Mutating a nanobody against a bacterial acyl-CoA thioesterase

The surface this nanobody covers on its target, a bacterial acyl-CoA thioesterase, takes in a strand near the N-terminus, a helix with the loop that follows it, and part of a second helix near the C-terminus. All structures and effects here are model predictions, and none has been tested experimentally.

Target sequence: MEGFNFVVPVEVRFRDLDLLGHVNNAVIITYLETARIRYRMALMETTSLADVGLILAEVTCTYRSPAYYGEVLEVGVRVSEIGNKSFVMEYRIEEQKTRRLVATARSVQVAYDYEHQQTVPLSDEFIARAEALEGRPLRRSAS

Starting nanobody: QVQLVESGGGLVQPGRSLRLSCAASGYDIENSLTAWYRQAPGKQRELVASILIYMRPKYADSVKGRFTISRDNGKNTVYLQMNSLKPEDTAVYYCNVGFKGYWGQGTQVTVSS

Modelled complex:
């Protein structure tokens, strides 16, 4: 998948289908979440979901073609830019065998202190790990 | 306690193949960046290949098409398949895991007639 270094395969389950026989649009959003969580686990080198310190502020998904039972969808996910307290992730979903484009998407996550109920700056460690994984600078205001 | 044990090195003729193994204990490699480095006498240690779950492996230009990095999470082991070996591949090969970078002791690979 061009432009994406991190790609998570997701198998379409029978329960994912709507009455029209293709994956429900809302279920496509859950595939984005699966890939995003796997990205974070690799970024932080952990299997723990505890103390995430991030909230999802926005997700936008554009549906390009249906997906069907028995297909494997490849969900590419990347950090595209990093702000002071937030970062943007971009997504591309393709069917594994045919390379058919199923969806594109974008999300915004914000660093958040749940105890004090406020946004906080992203840590330098988080930014450094994201830039290492993506292989380029990601800060929005740089250069 | 983290231990990385490299094996599979040896003396081989040019054009032959070797498979290196790096068995990890005390550390789960599944979500960690894992790499092979090599160091020839009198040279700096250089990256040969790296692998991370859900990402395509990365290779040094000098080994692309000849070497393949892979992993077996069930055995907690990383492999380097080295085909079409050349004398310039002669080096000590090191396994490296994690963002903080644990290292093995290395395994010698010698390619000569």
């Amino acid at each position: 998948m061009e432009g994406f270094n991190f790609v998570v395969p997701v198998e379409v389950r029978f329960r994912d289908l709507d009455l029209l026989g293709h994956v429900n649009n809302a279920v496509i959003i859950t595939y984005l979440e699966t890939a995003r969580i796997r990205y974070r686990m690799a970024l932080m080198e952990t299997t723990s979901l505890a103390d995430v310190g991030l909230i999802l502020a926005e997700v936008t998904c554009t549906y390009r073609s249906p997906a069907y039972y028995g297909e494997v969808l490849e969900v590419g996910v990347r950090v595209s830019e990093i702000g002071n307290k937030s970062f943007v992730m971009e997504y591309r979903i393709e069917e594994q065998k045919t390379r058919r484009l199923v969806a594109t998407a974008r999300s915004v996550q914000v660093a958040y202190d749940y105890e004090h109920q406020q946004t906080v700056p992203l840590s330098d460690e988080f930014i450094a790990r994201a830039e290492a994984l993506e292989g380029r600078p990601l800060r929005r205001s740089a250069s | 306690q983290v231990q990385l044990v490299e094996s599979g090195g040896g003396l081989v003729q040019p054009g032959r193949s070797l498979r290196l193994s790096c068995a990890a204990s005390g550390y789960d490699i599944e979500n960690s960046l894992t790499a092979w480095y090599r160091q020839a006498p009198g040279k700096q240690r250089e990256l040969v290949a790296s692998i991370l779950i859900y990402m395509r492996p990365k290779y040094a230009d000098s080994v692309k098409g000849r070497f393949t990095i892979s992993r077996d999470n069930g055995k907690n082991t990383v492999y380097l398949q080295m085909n079409s070996l050349k004398p310039e591949d002669t080096a000590v090969y090191y396994c490296n895991v994690g963002f903080k970078g644990y290292w093995g002791q290395g395994t010698q690979v010698t390619v000569s007639s």

Numbering runs sequentially along each chain, without an antibody scheme. Each candidate is built on the current lead, initially the starting nanobody, and compared with it.

Putting glutamine in place of Glu30 and tyrosine in place of Leu52 in the binder is expected to lower affinity for the target sharply. Glu30, in CDR1, has no lasting target contact, while Leu52, in CDR2, rests against the target's Leu133. The candidate cannot be placed reliably on the target. A tyrosine ring may be awkward in the leucine's space, but neither mutation can be blamed individually.

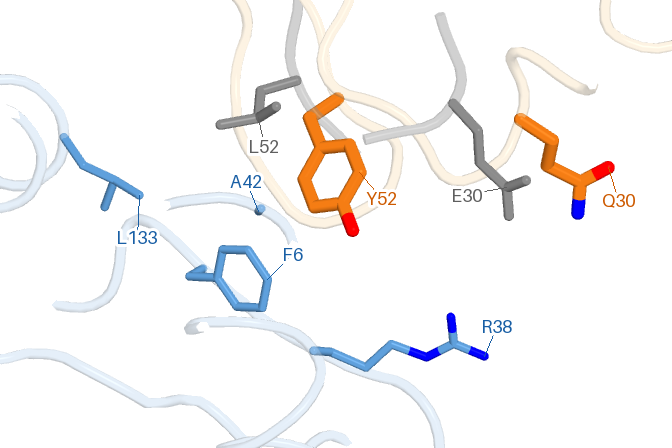
Tyrosine for Leu52 and glutamine for Glu30, with target Phe6, Arg38, Ala42 and Leu133; close-ups show old side chains in gray, new ones in orange and target residues in blue. Only one of the repeated predictions is pictured each time, with dashes for its possible hydrogen bonds; only those that persist from model to model count as bonds in the text.

If you put isoleucine in place of Met55 in this binder, predicted binding drops a long way. This CDR2 methionine lies against the target's Asn5, Phe6 and Leu133, and with isoleucine no dependable binding position emerges. Both are hydrophobic, so shape is the likely issue: methionine is long and flexible, whereas isoleucine branches right beside the backbone.

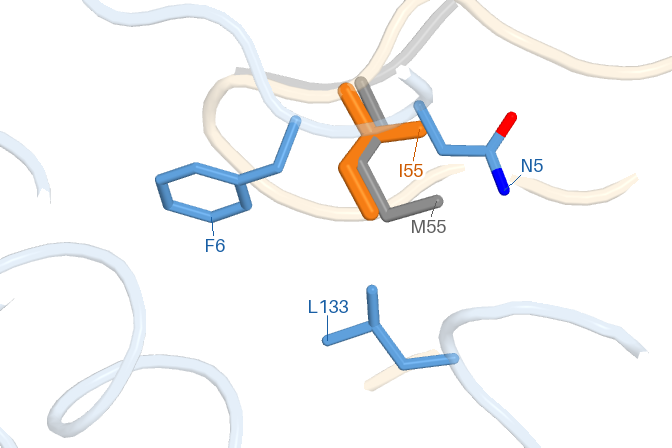
Isoleucine for Met55, with target Asn5, Phe6 and Leu133.

The candidate with threonine in place of Asp28, set against the current lead, is predicted to be a much stronger binder. Neither residue holds a steady target contact from this CDR1 position, but the binder's Ser32 gains a hydrogen bond to the target's Glu45. The effect looks indirect: perhaps the loop settles differently, or removing a negative charge eases its approach to the glutamate. Thr28 is carried forward.

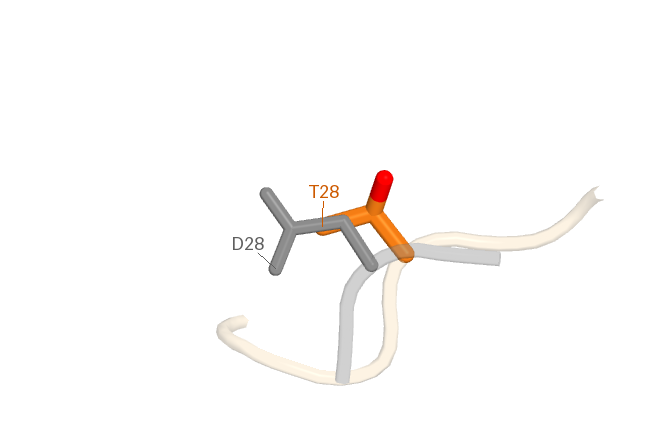
Threonine for Asp28, with no target residue close enough to draw.

With phenylalanine in place of Tyr54, modelled binding is essentially unaffected. This CDR2 tyrosine covers the target's Phe6, Val7, Val8, Pro9 and Arg38, makes a backbone-to-backbone hydrogen bond with Val7, and also hydrogen bonds to Arg38. Phenylalanine keeps everything except that last bond, suggesting the hydroxyl adds little. The current lead keeps its tyrosine.

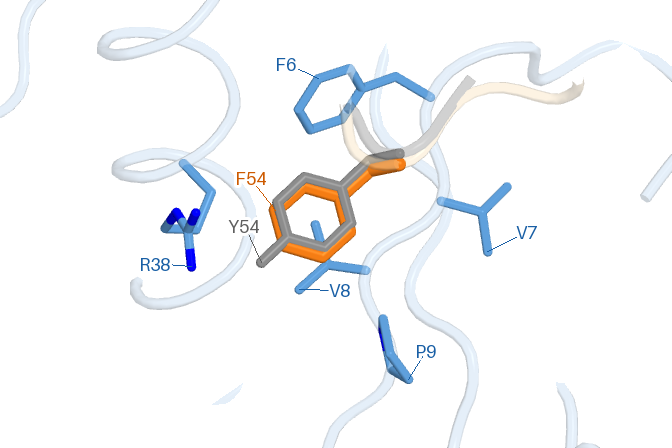
Phenylalanine for Tyr54, with target Phe6, Val7, Val8, Pro9 and Arg38.

Should leucine be adopted in place of Phe99, the target is expected to be held far more weakly. Phe99, in CDR3, leans on the target's Ala128 and Arg129 while its backbone hydrogen bonds to Glu45. Leucine retains that bond and touches Glu45 and Arg129, but loses Ala128, and the bond from the binder's Tyr54 to target Arg38 also goes. A broad ring probably covers this helix better than a smaller, branched side chain.

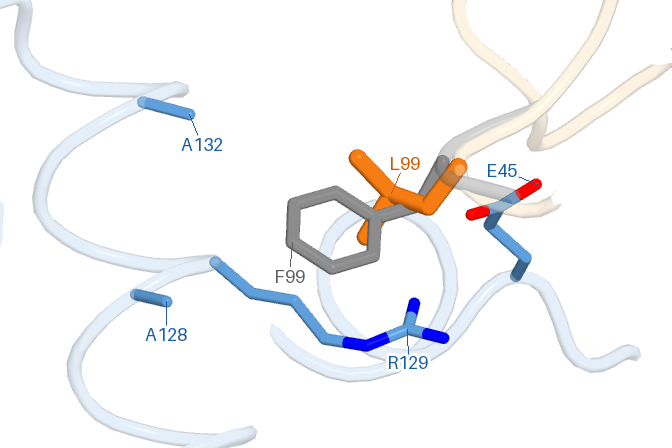
Leucine for Phe99, with target Glu45, Ala128, Arg129 and Ala132.

With isoleucine in place of Tyr27, the predicted grip on the target is much looser than before. The CDR1 tyrosine hydrogen bonds to the target's Glu45, whereas isoleucine has no polar group to offer and makes no lasting contact. The binder's Ser32 also loses its bond to Glu45, and its Asn31 lets go of target Met41 and the Thr46 backbone. Tyr27 seems to help hold the whole loop against the target.

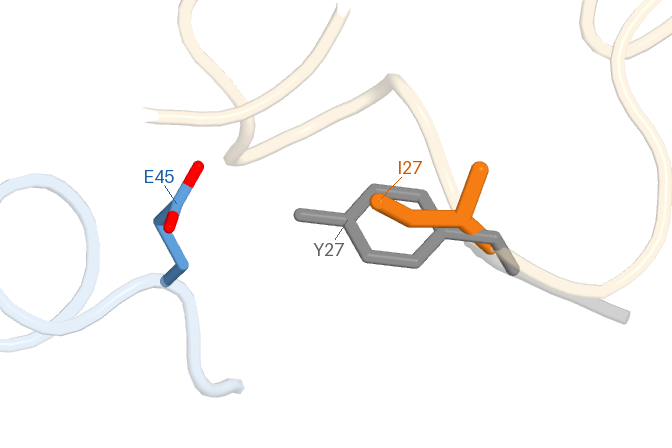
Isoleucine for Tyr27, with target Glu45.

Lysine in place of Asn31 in the binder is expected to lower affinity severely. This CDR1 asparagine sits against the target's Met41 and Glu45 and hydrogen bonds to the backbone of Thr46. With lysine, the model finds no convincing arrangement of the complex, so there are no new contacts to explain the loss. Evidently a nearby glutamate does not guarantee that a positive charge will help.

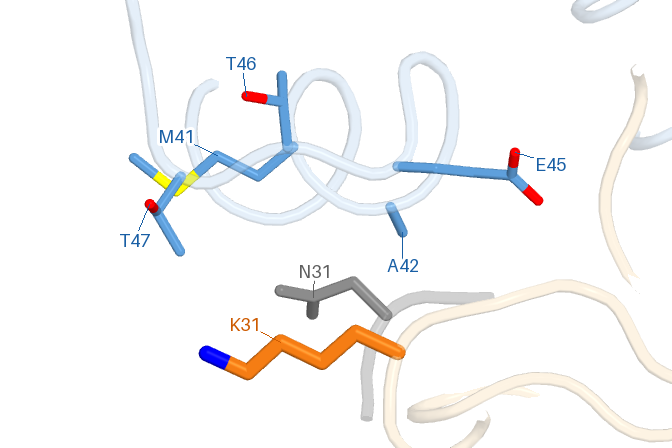
Lysine for Asn31, with target Met41, Ala42, Glu45, Thr46 and Thr47.

If you put tyrosine in place of Asn31, predicted binding goes up. The hydrogen bond to the target's Thr46 is given up, but the ring keeps Met41 and Glu45 and extends to Arg38, Ala42 and Thr47. The binder's Phe99 also picks up target Ala132. Wider coverage of the helix and its adjoining loop apparently outweighs the lost bond, and Tyr31 joins the current lead.

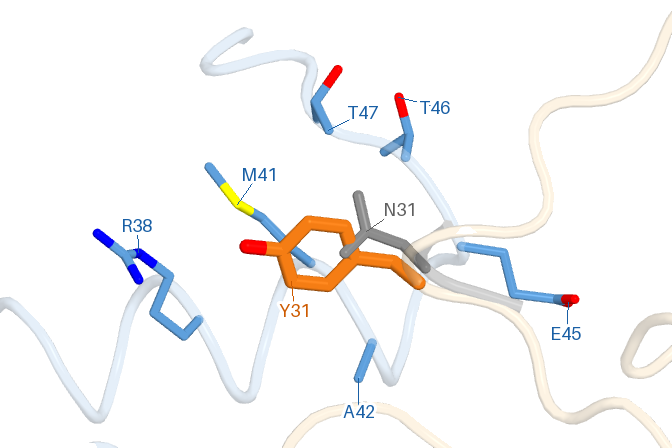
Tyrosine for Asn31, with target Arg38, Met41, Ala42, Glu45, Thr46 and Thr47.

The candidate with alanine in place of Ser32 and arginine in place of Leu52 is computed to be a stronger binder than the current lead. Alanine still touches the target's Glu45 but cannot make serine's side-chain hydrogen bond. Arginine preserves the Leu133 contact, plausibly through its hydrocarbon stem, and adds a hydrogen bond to the backbone of target Ala42. Elsewhere in the binder, Tyr27 settles against Glu45, the Leu33 backbone hydrogen bonds to it, and Met55 picks up Leu133 again. Both mutations are carried forward, and the credit cannot be divided between them.

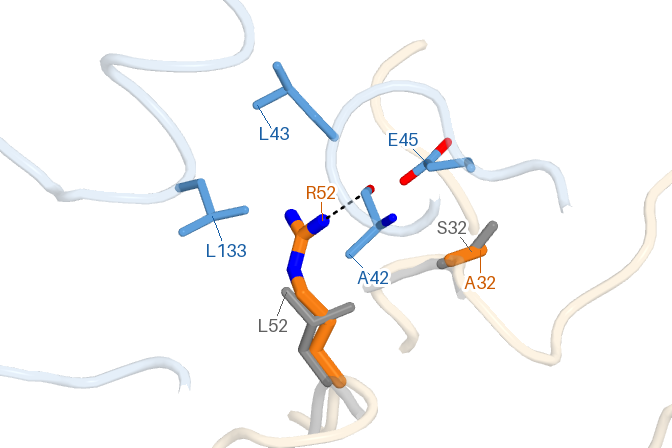
Arginine for Leu52 and alanine for Ser32, with target Ala42, Leu43, Glu45 and Leu133.

With aspartate in place of Tyr31, modelled binding is greatly diminished. Aspartate forms a salt bridge with the target's Arg38 and still touches Met41 and Glu45, but gives up Ala42 and Thr47. The binder's Tyr27 no longer rests against Glu45, and its Arg52 loses the bond to Ala42. The salt bridge seems poor compensation for the ring, especially as it brings a negative charge beside Glu45.

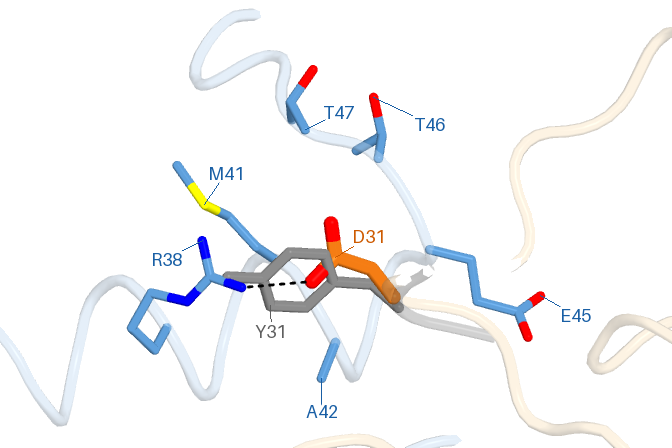
Aspartate for Tyr31, with target Arg38, Met41, Ala42, Glu45, Thr46 and Thr47.

Should lysine be adopted in place of Tyr27, the target is predicted to be held about equally tightly. A salt bridge to the target's Glu45 replaces the tyrosine's hydrogen bond and close contact, while the binder's Arg52 loses its bond to Ala42. Taken with the isoleucine result, this suggests position 27 needs a polar group that reaches the glutamate, with or without a ring. Tyr27 stays in the current lead.

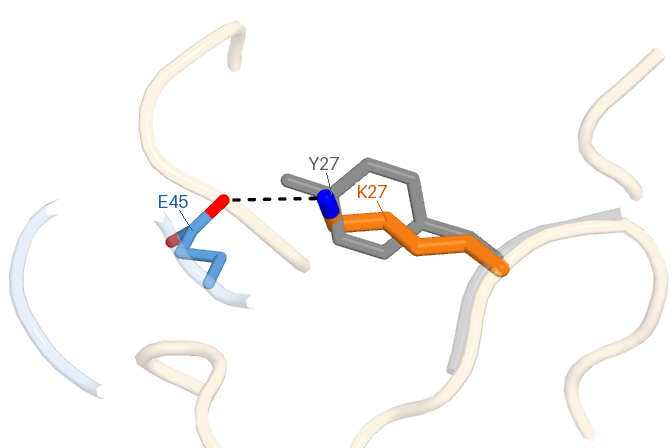
Lysine for Tyr27, with target Glu45.

With phenylalanine in place of Tyr27 and glutamine in place of Tyr54, the computed grip is far looser than before. Phenylalanine touches the target's Glu45 but cannot hydrogen bond to it. Glutamine keeps the backbone bond to Val7 and contact with Phe6 and Val8, yet no longer covers Val7, Pro9 or Arg38. The binder's Tyr31 also loses Arg38, and its Arg52 loses the Ala42 bond. Either mutation, or both, could be responsible.

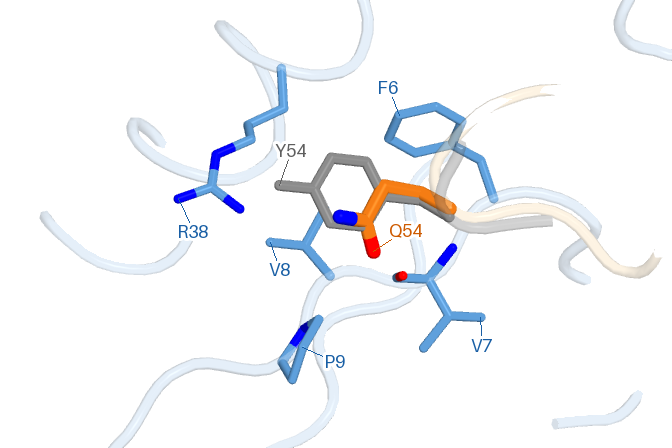
Glutamine for Tyr54, with target Phe6, Val7, Val8, Pro9 and Arg38.

Phenylalanine in place of Leu33 in the binder is expected to leave affinity about intact. This CDR1 position hydrogen bonds to the target's Glu45 through its backbone, and phenylalanine does the same without adding contacts. That probably explains why the swap matters so little. The current lead retains Leu33.

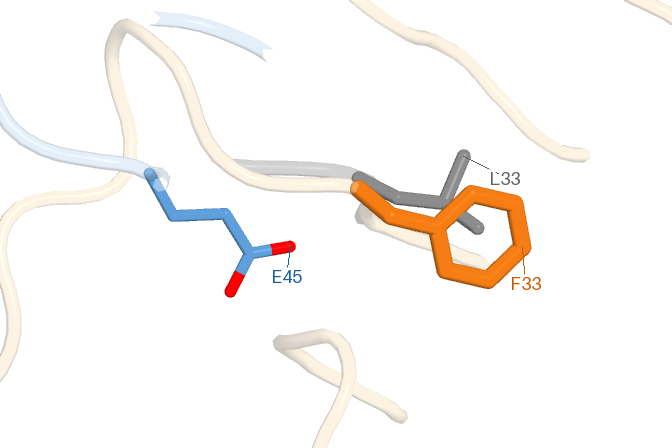
Phenylalanine for Leu33, with target Glu45.

If you put isoleucine in place of Tyr54 and serine in place of Met55, predicted binding falls steeply. The original pair covers the target from Asn5 to Pro9, along with Arg38 and Leu133, and the candidate has no trustworthy placement. Shrinking both side chains presumably strips away too much nonpolar surface, though their separate costs are unknown.

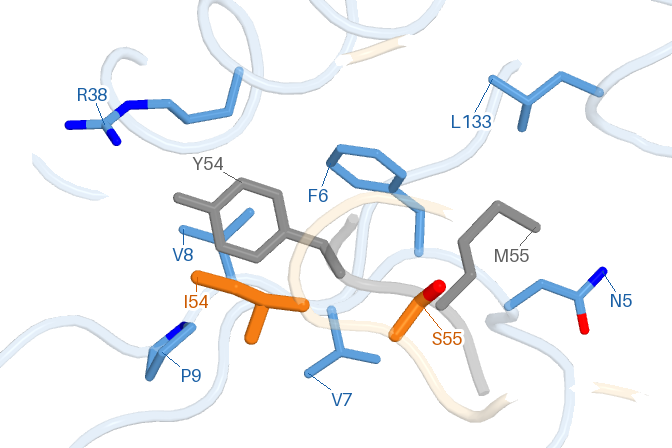
Isoleucine for Tyr54 and serine for Met55, laid onto the earlier design's pose, with target Asn5 to Pro9, Arg38 and Leu133.

The candidate with alanine in place of Gly98, set against the current lead, is predicted to be a weaker binder. The glycine only grazes the target's Glu45, and alanine makes no steady contact. The binder's Tyr27 trades its earlier hold on Glu45 for a hydrogen bond to that residue's backbone, Arg52 touches Ala42 without bonding to it, and Phe99 comes against Glu45. The added methyl group may be disturbing the arrangement around the glutamate.

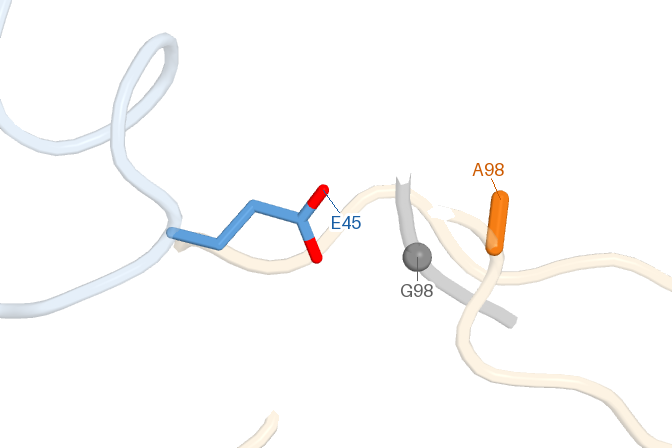
Alanine for Gly98, with target Glu45.

With lysine in place of Tyr31, modelled binding is diminished. Lysine lies along the target's Met41, Glu45 and Thr47, but misses Arg38 and Ala42 and forms no salt bridge. The binder's Tyr27 stops resting against Glu45, and its Arg52 loses the Ala42 bond. A slender chain seems to replace only part of the ring's surface.

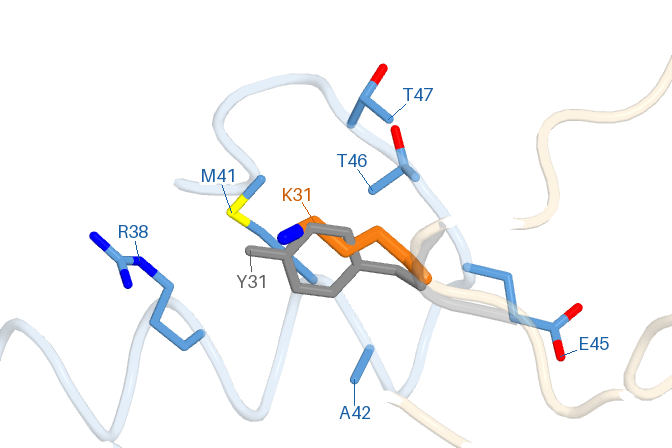
Lysine for Tyr31, with target Arg38, Met41, Ala42, Glu45, Thr46 and Thr47.

Should lysine be adopted in place of Tyr54, the target is expected to be held much more weakly. The tyrosine spans the target's Phe6 to Pro9 and Arg38, while the lysine candidate cannot be positioned with any certainty. A positive charge probably suits neither that nonpolar strand nor the neighboring arginine. Since phenylalanine is tolerated here, the ring looks like the important feature.

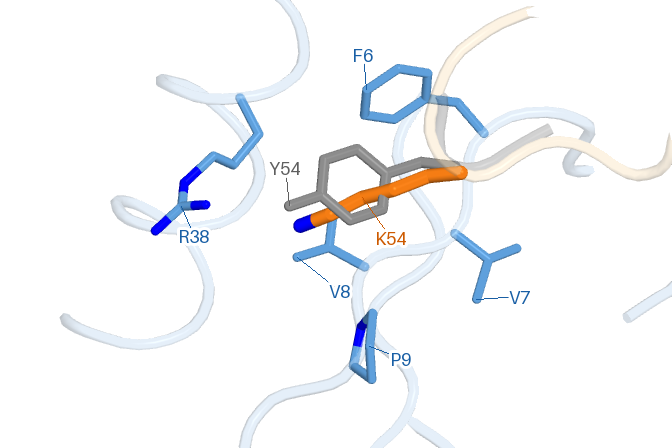
Lysine for Tyr54, laid onto the earlier design's pose, with target Phe6, Val7, Val8, Pro9 and Arg38.

With proline in place of Arg56, the predicted grip is much looser than before. The arginine merely brushes the target's Asn5, and proline has no lasting contact. However, the binder shifts on the target, and its Tyr27 and Ala32 no longer rest against Glu45. Proline restricts the backbone and removes an amide hydrogen, so it may distort the neighboring stretch that carries Tyr54 and Met55.

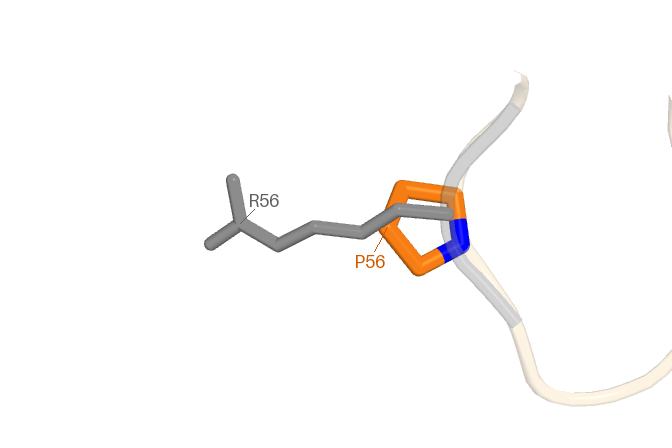
Proline for Arg56, with the old binder laid onto the new pose and no target residue close enough to draw.

The best design overall has threonine in place of Asp28, tyrosine in place of Asn31, alanine in place of Ser32 and arginine in place of Leu52. It is predicted to bind far better than the starting nanobody, and its interface is modelled with confidence.

Final nanobody: QVQLVESGGGLVQPGRSLRLSCAASGYTIEYALTAWYRQAPGKQRELVASIRIYMRPKYADSVKGRFTISRDNGKNTVYLQMNSLKPEDTAVYYCNVGFKGYWGQGTQVTVSS

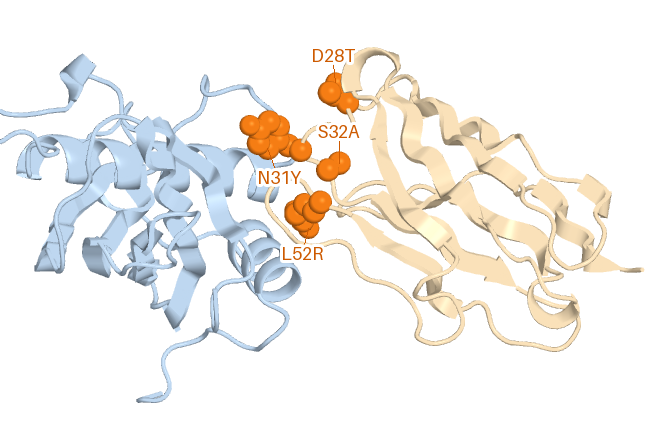
The whole final complex, with the target in pale blue, the binder in pale orange and side chains that differ from the start as orange spheres.

For this target, the predictions favor three aromatic side chains on the binder: tyrosine or phenylalanine at 54 over the Phe6 to Pro9 strand, tyrosine at 31 across the Arg38 to Thr47 region, and phenylalanine at 99 against Ala128, Arg129 and Ala132. They also favor hydrogen-bond partners around the target's Glu45, supplied by tyrosine or lysine at binder position 27 and by the backbones of 33 and 99. Flexible methionine suits 55, beside the target's Phe6 and Leu133. Threonine is preferred to aspartate at 28, and Arg52 and Ala32 are supported as a pair.

The predictions argue against a charged residue at 31, lysine at 54, isoleucine at 27 or 55, and leucine at 99. They also favor keeping glycine at 98 and avoiding proline at 56, where a mutation can rearrange the interface even though the residue itself hardly meets the target.